# Tuning an antibody against a Microbacteriaceae DNA-binding protein

The binder covers a patch of helices and loops on a DNA-binding protein from Microbacteriaceae, where basic side chains lie beside a phenylalanine and small alanines. It is an antibody Fv, numbered sequentially along each chain. All structures and binding effects here are model predictions, not experimental findings.

Target: MPEPVDFGAEVAAVVRAIPPAHVMTYGDVAAVLGSRASRAVGKVMAHEGSDLPWWRVVRSGGLPPVHHEARALEQYRVEGTPLRWSRDGASWRLDMRRARWSPSGDGWTDDGPPDEPDEPDGLGG

Starting Fv: VH: EVQLVESGGGLVQPGGSLRLSCAASGFTFSSYDMSWVRQAPGKGLEWVASIDTEDGSTDYADSVKGRFTISADTSKNTAYLQMNSLRAEDTAVYYCARLADRTDAADLWGQGTLVTVSS VL: DIQMTQSPSSLSASVGDRVTITCRASQDVYKYLAWYQQKPGKAPKLLIYSATSLQSGVPSRFSGSGSGTDFTLTISSLQPEDFATYYCQQAFEYPFTFGQGTKVEIK

Modelled complex:
């Protein structure tokens, strides 16, 4: 009998291919696999992702993985991953214009949505 | 004892509003996502909305998007469904359900609360 | 959106019969497939999760098989309490759509 396709294995293959100093969103990973199932990607990363470069998979808007922000920041510093800091230096996120990666090699163009806001103003704690 | 108890259903006129509550007990509420599923009389099940109780992110069926809001209060172990601009086709039994952590299968259901939208 | 199509819409069977219900997804949902049982006036009850895994407390006469797009729920020996409506649901991507249901009735 042919073995069933394992979604976790497909996710892992995409995530392992992300180069240092680069990231993909959960939605980006799902899209490479032909799906809108960013939630299912998130579940795989949470439960099966400890052996993967998990810090390279981020939330929309350039936010690091929930509950692992400090550990992710250490990895971004080691790899030289581009970050955006708030004006007062109290908060940060990924600089998605520079850090976001596509396995197709087509490069991200002007038609990608910008990450907003560029700075935390009045919304964050 | 692990349970979900819905409340807040009733009769409402088209264009009206209702707020449904889903009180959870017997488990760690913040460890599970919550969902609302409805069933019109004599019809099948329709997923309505889900909320991640940890980060607050939500998803909605297209049929209710912009009119319904799911929310959760982890301090009260309660999920809510605010229903605005109600229509006759929203008439249904509304179930709240707990989604299993890895699978998103609904492994715990309340008994449902009836919402009737009629003149 | 992913459409879930159940077959048959209804069936008649006798106690002791082997019953199969099928569910087809319009696109790959891998193993993110659940089966529920619902009796009139009651909430649905989870039977099978992840396509093949039996939920705790569910009798072993229920089994699920399949992955990807084609799934089957089997009741190996139908019991009087199994006359109900059965639904499949994909839990891979929102909206988490249900099949239209299969009513199992006494012959």
């Amino acid at each position: 009998m042919p073995e069933p396709v394992d979604f976790g294995a497909e996710v892992a293959a995409v995530v392992r291919a992300i180069p240092p100093a680069h990231v993909m969103t959960y939605g980006d990973v799902a899209a490479v696999l032909g799906s809108r199932a960013s939630r299912a990607v998130g579940k795989v990363m949470a439960h099966e992702g400890s052996d993967l470069p998990w810090w390279r998979v981020v939330r929309s808007g350039g936010l690091p993985p929930v509950h692992h922000e400090a550990r992710a920041l250490e990895q971004y510093r080691v790899e030289g991953t581009p970050l955006r800091w708030s004006r007062d230096g109290a908060s940060w996120r990924l600089d998605m214009r520079r850090a976001r990666w596509s396995p197709s090699g087509d490069g991200w163009t002007d038609d990608g949505p910008p990450d907003e806001p560029d700075e935390p103003d009045g919304l964050g704690g | 004892e692990v349970q979900l108890v819905e409340s807040g259903g009733g009769l409402v006129q088209p264009g009206g509003s209702l707020r449904l509550s889903c009180a959870a007990s017997g488990f760690t509420f913040s460890s599970y996502d919550m969902s609302w599923v409805r069933q019109a009389p004599g019809k099948g099940l329709e997923w309505v909305a889900s909320i991640d109780t940890e980060d607050g992110s939500t998803d909605y069926a297209d049929s209710v998007k912009g009119r319904f809001t799911i929310s959760a209060d982890t301090s009260k172990n309660t999920a809510y469904l605010q229903m605005n601009s109600l229509r006759a086709e929203d008439t249904a039994v509304y179930y709240c359900a707990r989604l299993a952590d890895r699978t998103d299968a609904a492994d715990l259901w309340g008994q449902g609360t009836l919402v009737t939208v009629s003149s | 959106d992913i459409q879930m199509t159940q077959s048959p819409s209804s069936l008649s069977a006798s106690v002791g019969d082997r019953v199969t219900i099928t569910c087809r997804a319009s696109q790959d949902v891998y193993k993110y497939l659940a089966w529920y049982q619902q009796k009139p006036g009651k909430a649905p009850k989870l039977l099978i999760y992840s396509a093949t895994s039996l939920q705790s407390g569910v009798p072993s006469r229920f089994s699920g098989s399949g992955s990807g797009t084609d799934f089957t729920l089997t009741i190996s020996s139908l019991q009087p309490e199994d006359f109900a409506t059965y639904y499949c649901q994909q839990a891979f991507e929102y909206p988490f759509t249900f099949g239209q249901g299969t009513k199992v009735e006494i012959k």

Initially, the heavy chain meets target R39, K43, H47 and H67. The light chain covers target V5, F7, E10, S35, R36, A37, R39 and A40. Each step mutates the current lead and is judged against it.

## Step 1

Heavy-chain E54W is flagged for a possible large affinity loss. The CDR-H2 glutamate hydrogen-bonds to and packs against target H67, whereas the variant has no reliable pose. Tryptophan may be too bulky here.

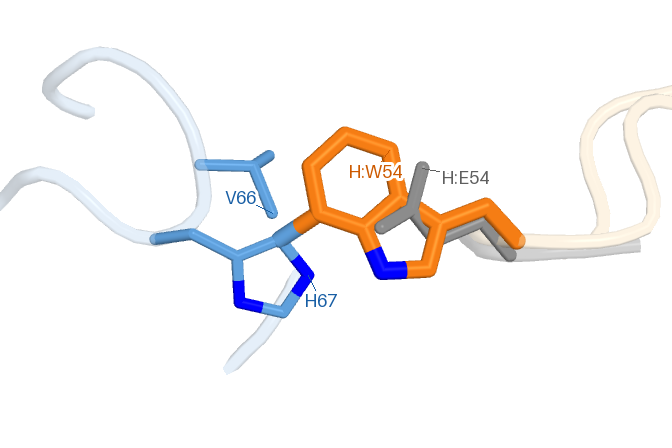
Heavy-chain E54W near target V66 and H67, with the old side chain gray, the new orange and target residues blue. Throughout, dashed lines are the polar contacts of just the one model drawn; the text follows the consensus of the predictions, so the two can differ.

## Step 2

Heavy-chain D33T with light-chain Y32W gives a predicted affinity gain. In CDR-H1, threonine trades salt bridges to target R39 and K43 for a hydrogen bond to R39, still packing against it. In CDR-L1, tryptophan extends tyrosine's contact with target F7 to A40 and K43, plausibly covering more nonpolar surface. Heavy-chain E54 stops packing on target H67. Neither mutation is isolated, and both carry forward.

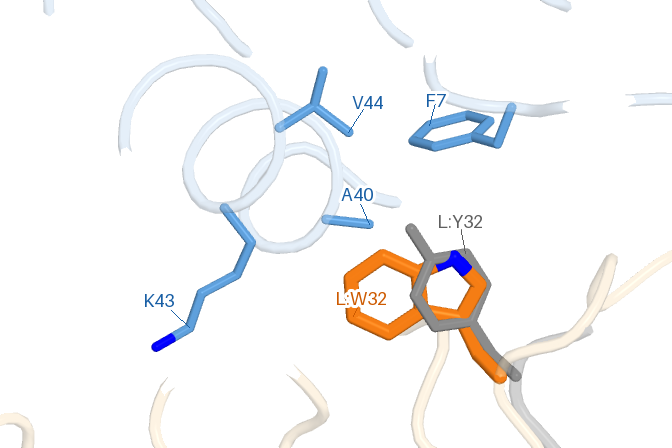
Light-chain Y32W with target F7, A40, K43 and V44.

## Step 3

After heavy-chain D104Y and light-chain F92V, binding is tentatively predicted to fall sharply. The CDR-H3 aspartate salt-bridges target R39 and K43, while the CDR-L3 phenylalanine rests on target F7, S35, A37 and A40. No dependable pose emerges, and either lost charge or lost bulk could be responsible.

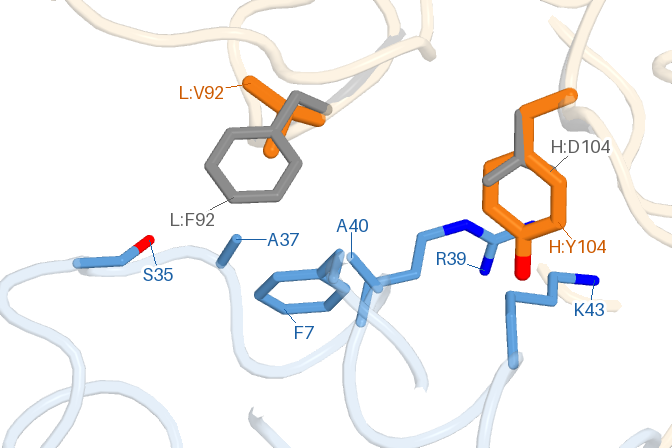
Heavy-chain D104Y and light-chain F92V overlaid on the earlier pose, with target F7, R39, A40 and K43.

## Step 4

With heavy-chain D52W and R102I, the binder is expected to hold much more loosely. D52 only grazes target R39, and R102 packs against target H47. The variant cannot be placed reliably, so neither mutation can be singled out.

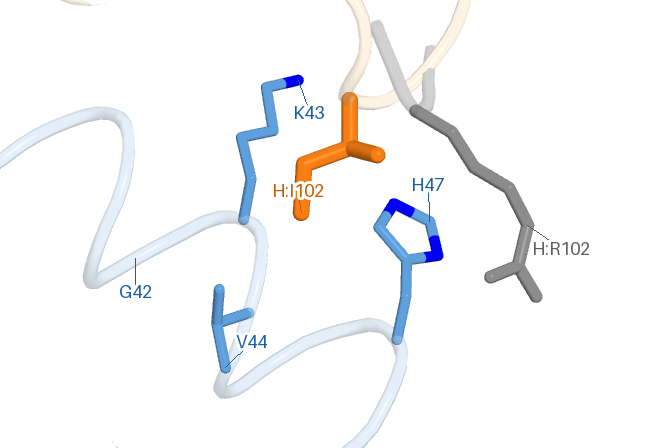
Heavy-chain R102I overlaid on the earlier pose, near target K43 and H47.

## Step 5

For heavy-chain D55N with light-chain Y30I, the model gives severely impaired binding. Y30 packs on target V5, F7 and E10 and hydrogen-bonds to E10; isoleucine instead meets target V44 and H47 in a different pose. Heavy-chain 55 goes from no stable contact to brushing target E116. Losing tyrosine's ring and hydroxyl may release an anchor.

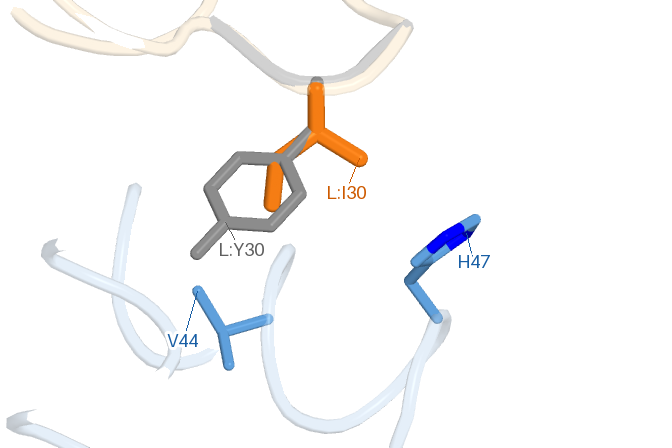
Light-chain Y30I near target V44 and H47, with the old binder overlaid on the new pose.

## Step 6

According to the prediction, heavy-chain D104E binds far worse than the current lead. Glutamate keeps the charge, yet no reliable pose remains. The salt bridges to target R39 and K43 probably depend on aspartate's shorter reach.

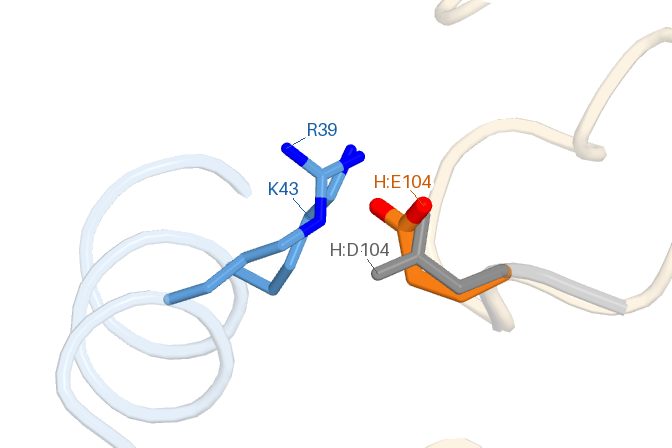
Heavy-chain D104E overlaid on the earlier pose, with target R39 and K43.

## Step 7

Light-chain F92L is flagged for a possible steep drop in affinity. Leucine is also hydrophobic, but the variant has no settled pose. The surface around target F7, A37 and A40 seems to need a broad, flat ring.

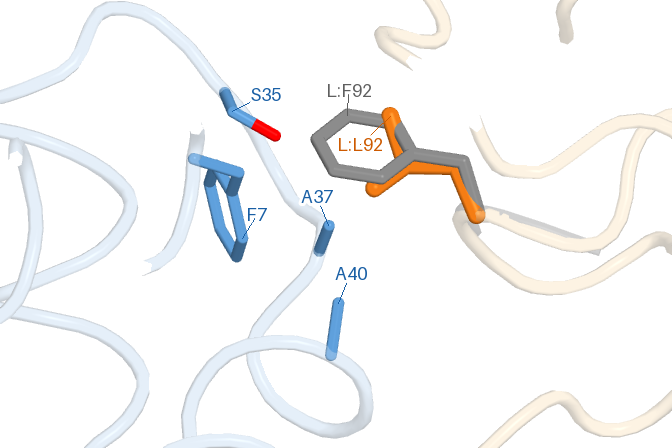
Light-chain F92L overlaid on the earlier pose, with target F7, S35, A37 and A40.

## Step 8

Heavy-chain D104Y with light-chain F96Q yields a large predicted affinity loss. No trustworthy pose is found. F96 only skims target R39, so removing D104's salt bridges is the likelier cause, though unproven.

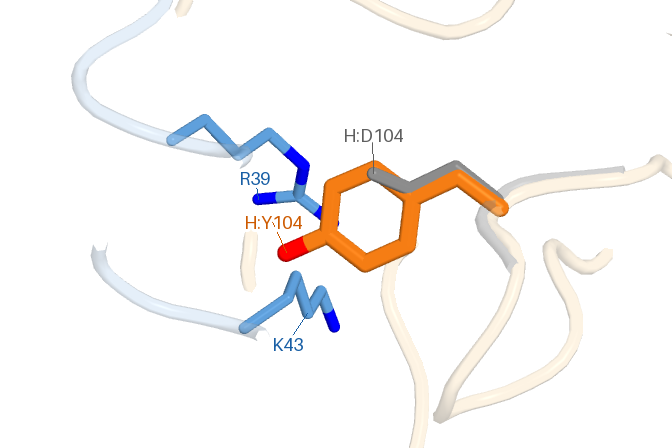
Heavy-chain D104Y overlaid on the earlier pose, with target R39 and K43.

## Step 9

Following light-chain Y30L and F92T, modelled binding appears greatly reduced. Both rings that pack on target F7 disappear, along with the hydroxyl that bonds to target E10. The pose becomes uncertain, consistent with a need for aromatics here.

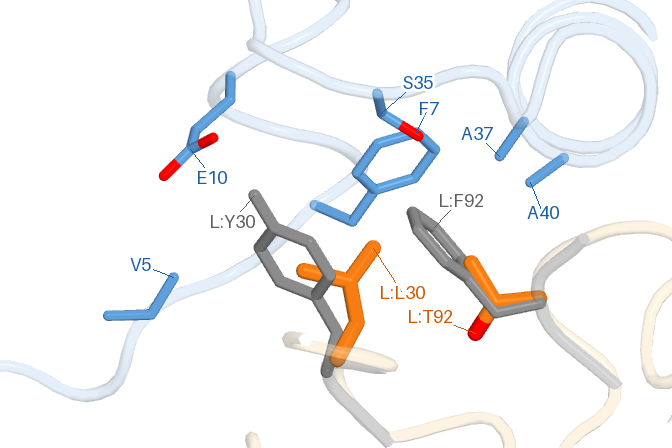
Light-chain Y30L and F92T overlaid on the earlier pose, around target F7, E10 and A40.

## Step 10

With heavy-chain T33F and light-chain F96L, the binder should grip far more loosely, by the model's estimate. Phenylalanine packs on target R39 and K43 but lacks threonine's hydrogen bond, and leucine loses the faint contact with R39. The pose shifts, and heavy-chain D101 loses its salt bridge to target K43. The new ring may crowd this charged cluster.

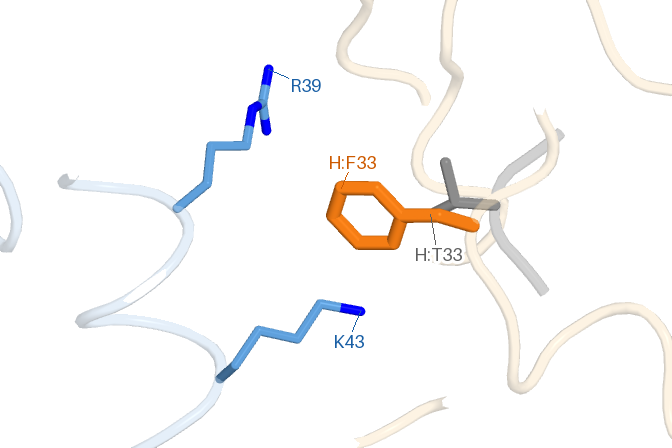
Heavy-chain T33F with target R39 and K43.

## Step 11

The model's verdict on heavy-chain D104N is badly impaired binding. Asparagine matches aspartate's size but cannot salt-bridge target R39 or K43, and no credible pose results. Together with step 6, this suggests that both charge and length matter.

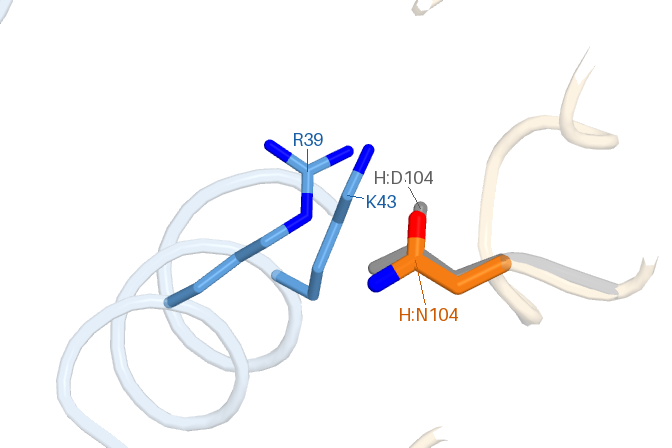
Heavy-chain D104N overlaid on the earlier pose, with target R39 and K43.

## Step 12

Heavy-chain R102H with light-chain F92V is predicted to bind far worse than the current lead. These positions pack on target H47 and the F7 patch, respectively, and the variant's placement is unresolved. Losing the F92 ring could suffice, so histidine's own effect is unknown.

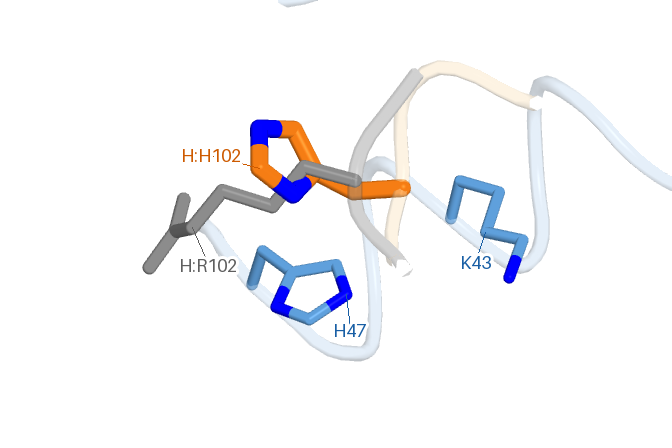
Heavy-chain R102H overlaid on the earlier pose, with target K43 and H47.

## Step 13

Heavy-chain R102K is flagged for a possible affinity gain. Lysine packs against target H47 just as arginine does, so the contacts do not explain the difference. The mutation joins the current lead.

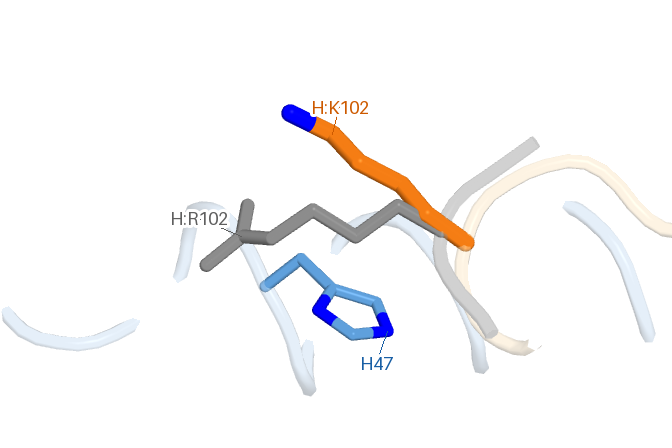
Heavy-chain R102K with target H47.

## Step 14

Heavy-chain T33D with T53L brings a predicted affinity loss. Aspartate regains its salt bridges to target R39 and K43, while position 53 has no stable contact before or after. The pose shifts: heavy-chain E54 gains a hydrogen bond to target H67, but light-chain Y30 leaves target V5. Extra salt bridges need not improve the overall fit.

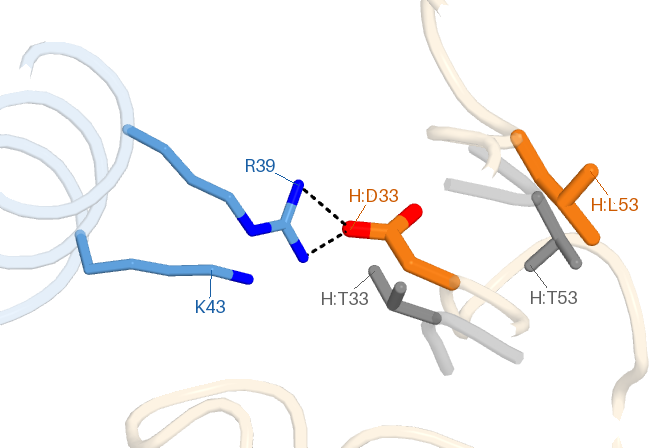
Heavy-chain T33D and T53L, with target R39 and K43.

## Step 15

After heavy-chain T53L and S57E, predicted binding is tentatively improved. Neither CDR-H2 position touches the target consistently before or after, leaving the gain unexplained. Both mutations carry forward. Since T53L is tolerated here, T33D becomes the likelier cause of step 14's loss.

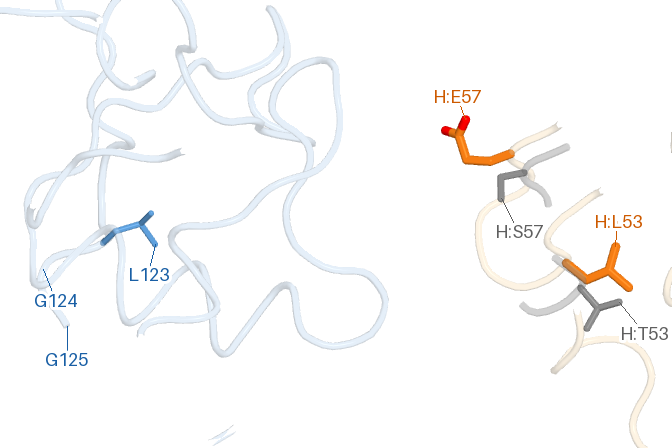
Heavy-chain S57E and T53L, with target L123, G124 and G125.

## Step 16

With light-chain W32F and E93D, the binder is expected to hold more loosely. Phenylalanine retains contact with target A40 and K43 and adds V44. The shorter aspartate keeps only target A37, losing glutamate's hydrogen bonds to S35 and the R36 backbone and its salt bridge to R36.

The pose shifts, creating some packing elsewhere but costing heavy-chain D101 its bonds to target K43. Shorter reach at light-chain 93 is a plausible cause, though not isolated.

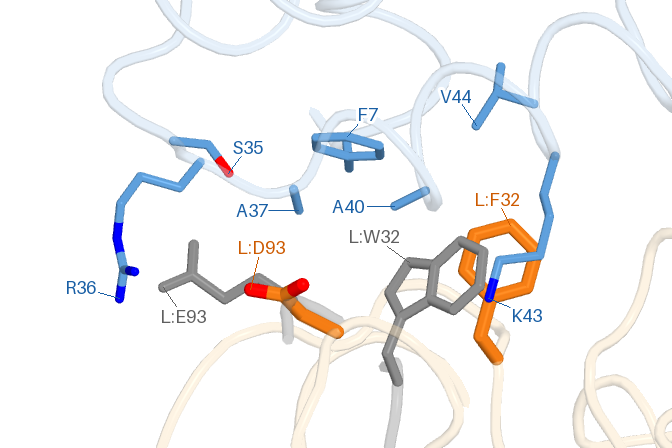
Light-chain W32F and E93D with target S35, R36, A37, A40, K43 and V44.

## Step 17

For heavy-chain D101P with light-chain Y30R, the model returns heavily impaired binding. D101 bonds to target K43 and H47, and proline has neither its carboxylate nor a backbone NH. Arginine removes the ring lying against target F7. Without a reliable pose, the two effects cannot be separated.

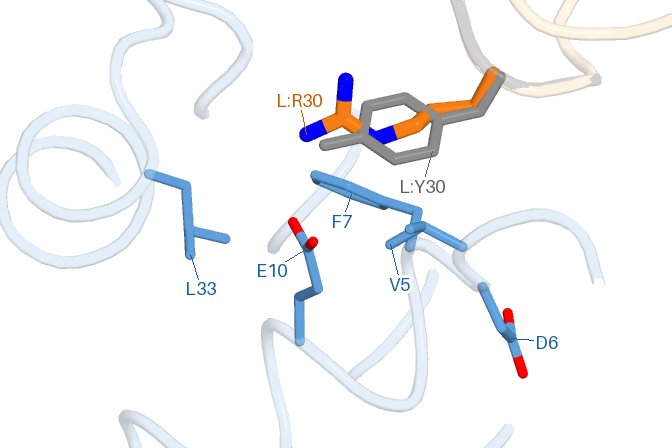
Light-chain Y30R overlaid on the earlier pose, with target V5, F7 and E10.

## What this target wants from a binder

The best design comes from step 15 and carries heavy-chain D33T, T53L, S57E and R102K plus light-chain Y32W. It is predicted to bind far better than the starting Fv, with a confidently modelled interface.

Final Fv: VH: EVQLVESGGGLVQPGGSLRLSCAASGFTFSSYTMSWVRQAPGKGLEWVASIDLEDGETDYADSVKGRFTISADTSKNTAYLQMNSLRAEDTAVYYCARLADKTDAADLWGQGTLVTVSS VL: DIQMTQSPSSLSASVGDRVTITCRASQDVYKWLAWYQQKPGKAPKLLIYSATSLQSGVPSRFSGSGSGTDFTLTISSLQPEDFATYYCQQAFEYPFTFGQGTKVEIK

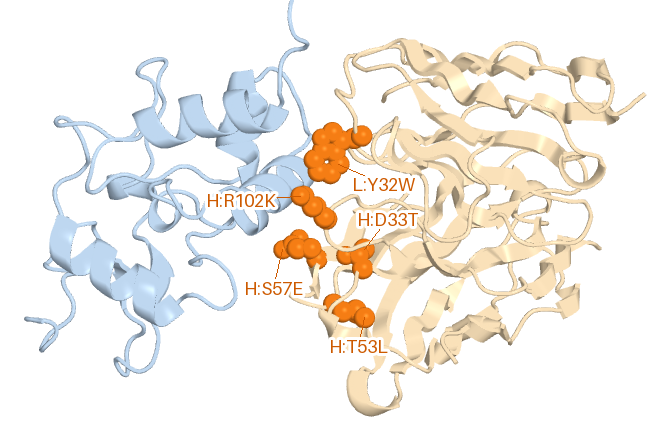
The final complex, with the target pale blue, the binder pale orange and mutated side chains as orange spheres.

Around target R39 and K43, the predictions favor precisely placed acids. Heavy-chain D104 bridges both, D101 engages K43 and target H47, and D52 now salt-bridges R39. The favored design also has a small, polar threonine at heavy-chain 33 and light-chain Y94 packing on R39. Against target H47, lysine is preferred to arginine at heavy-chain 102.

Across target F7 and A40, the predictions favor aromatics: light-chain Y30, W32 and F92, with Y30 also bonding to target E10. Target R36 pairs with light-chain D1 and E93, where glutamate's length appears useful.

The predictions argue against lengthening or neutralizing heavy-chain D104, replacing light-chain F92 with an aliphatic residue, or putting tryptophan at heavy-chain 54. Less directly, they discourage removing light-chain Y30's ring or heavy-chain D101's acid, and placing phenylalanine or aspartate at heavy-chain 33.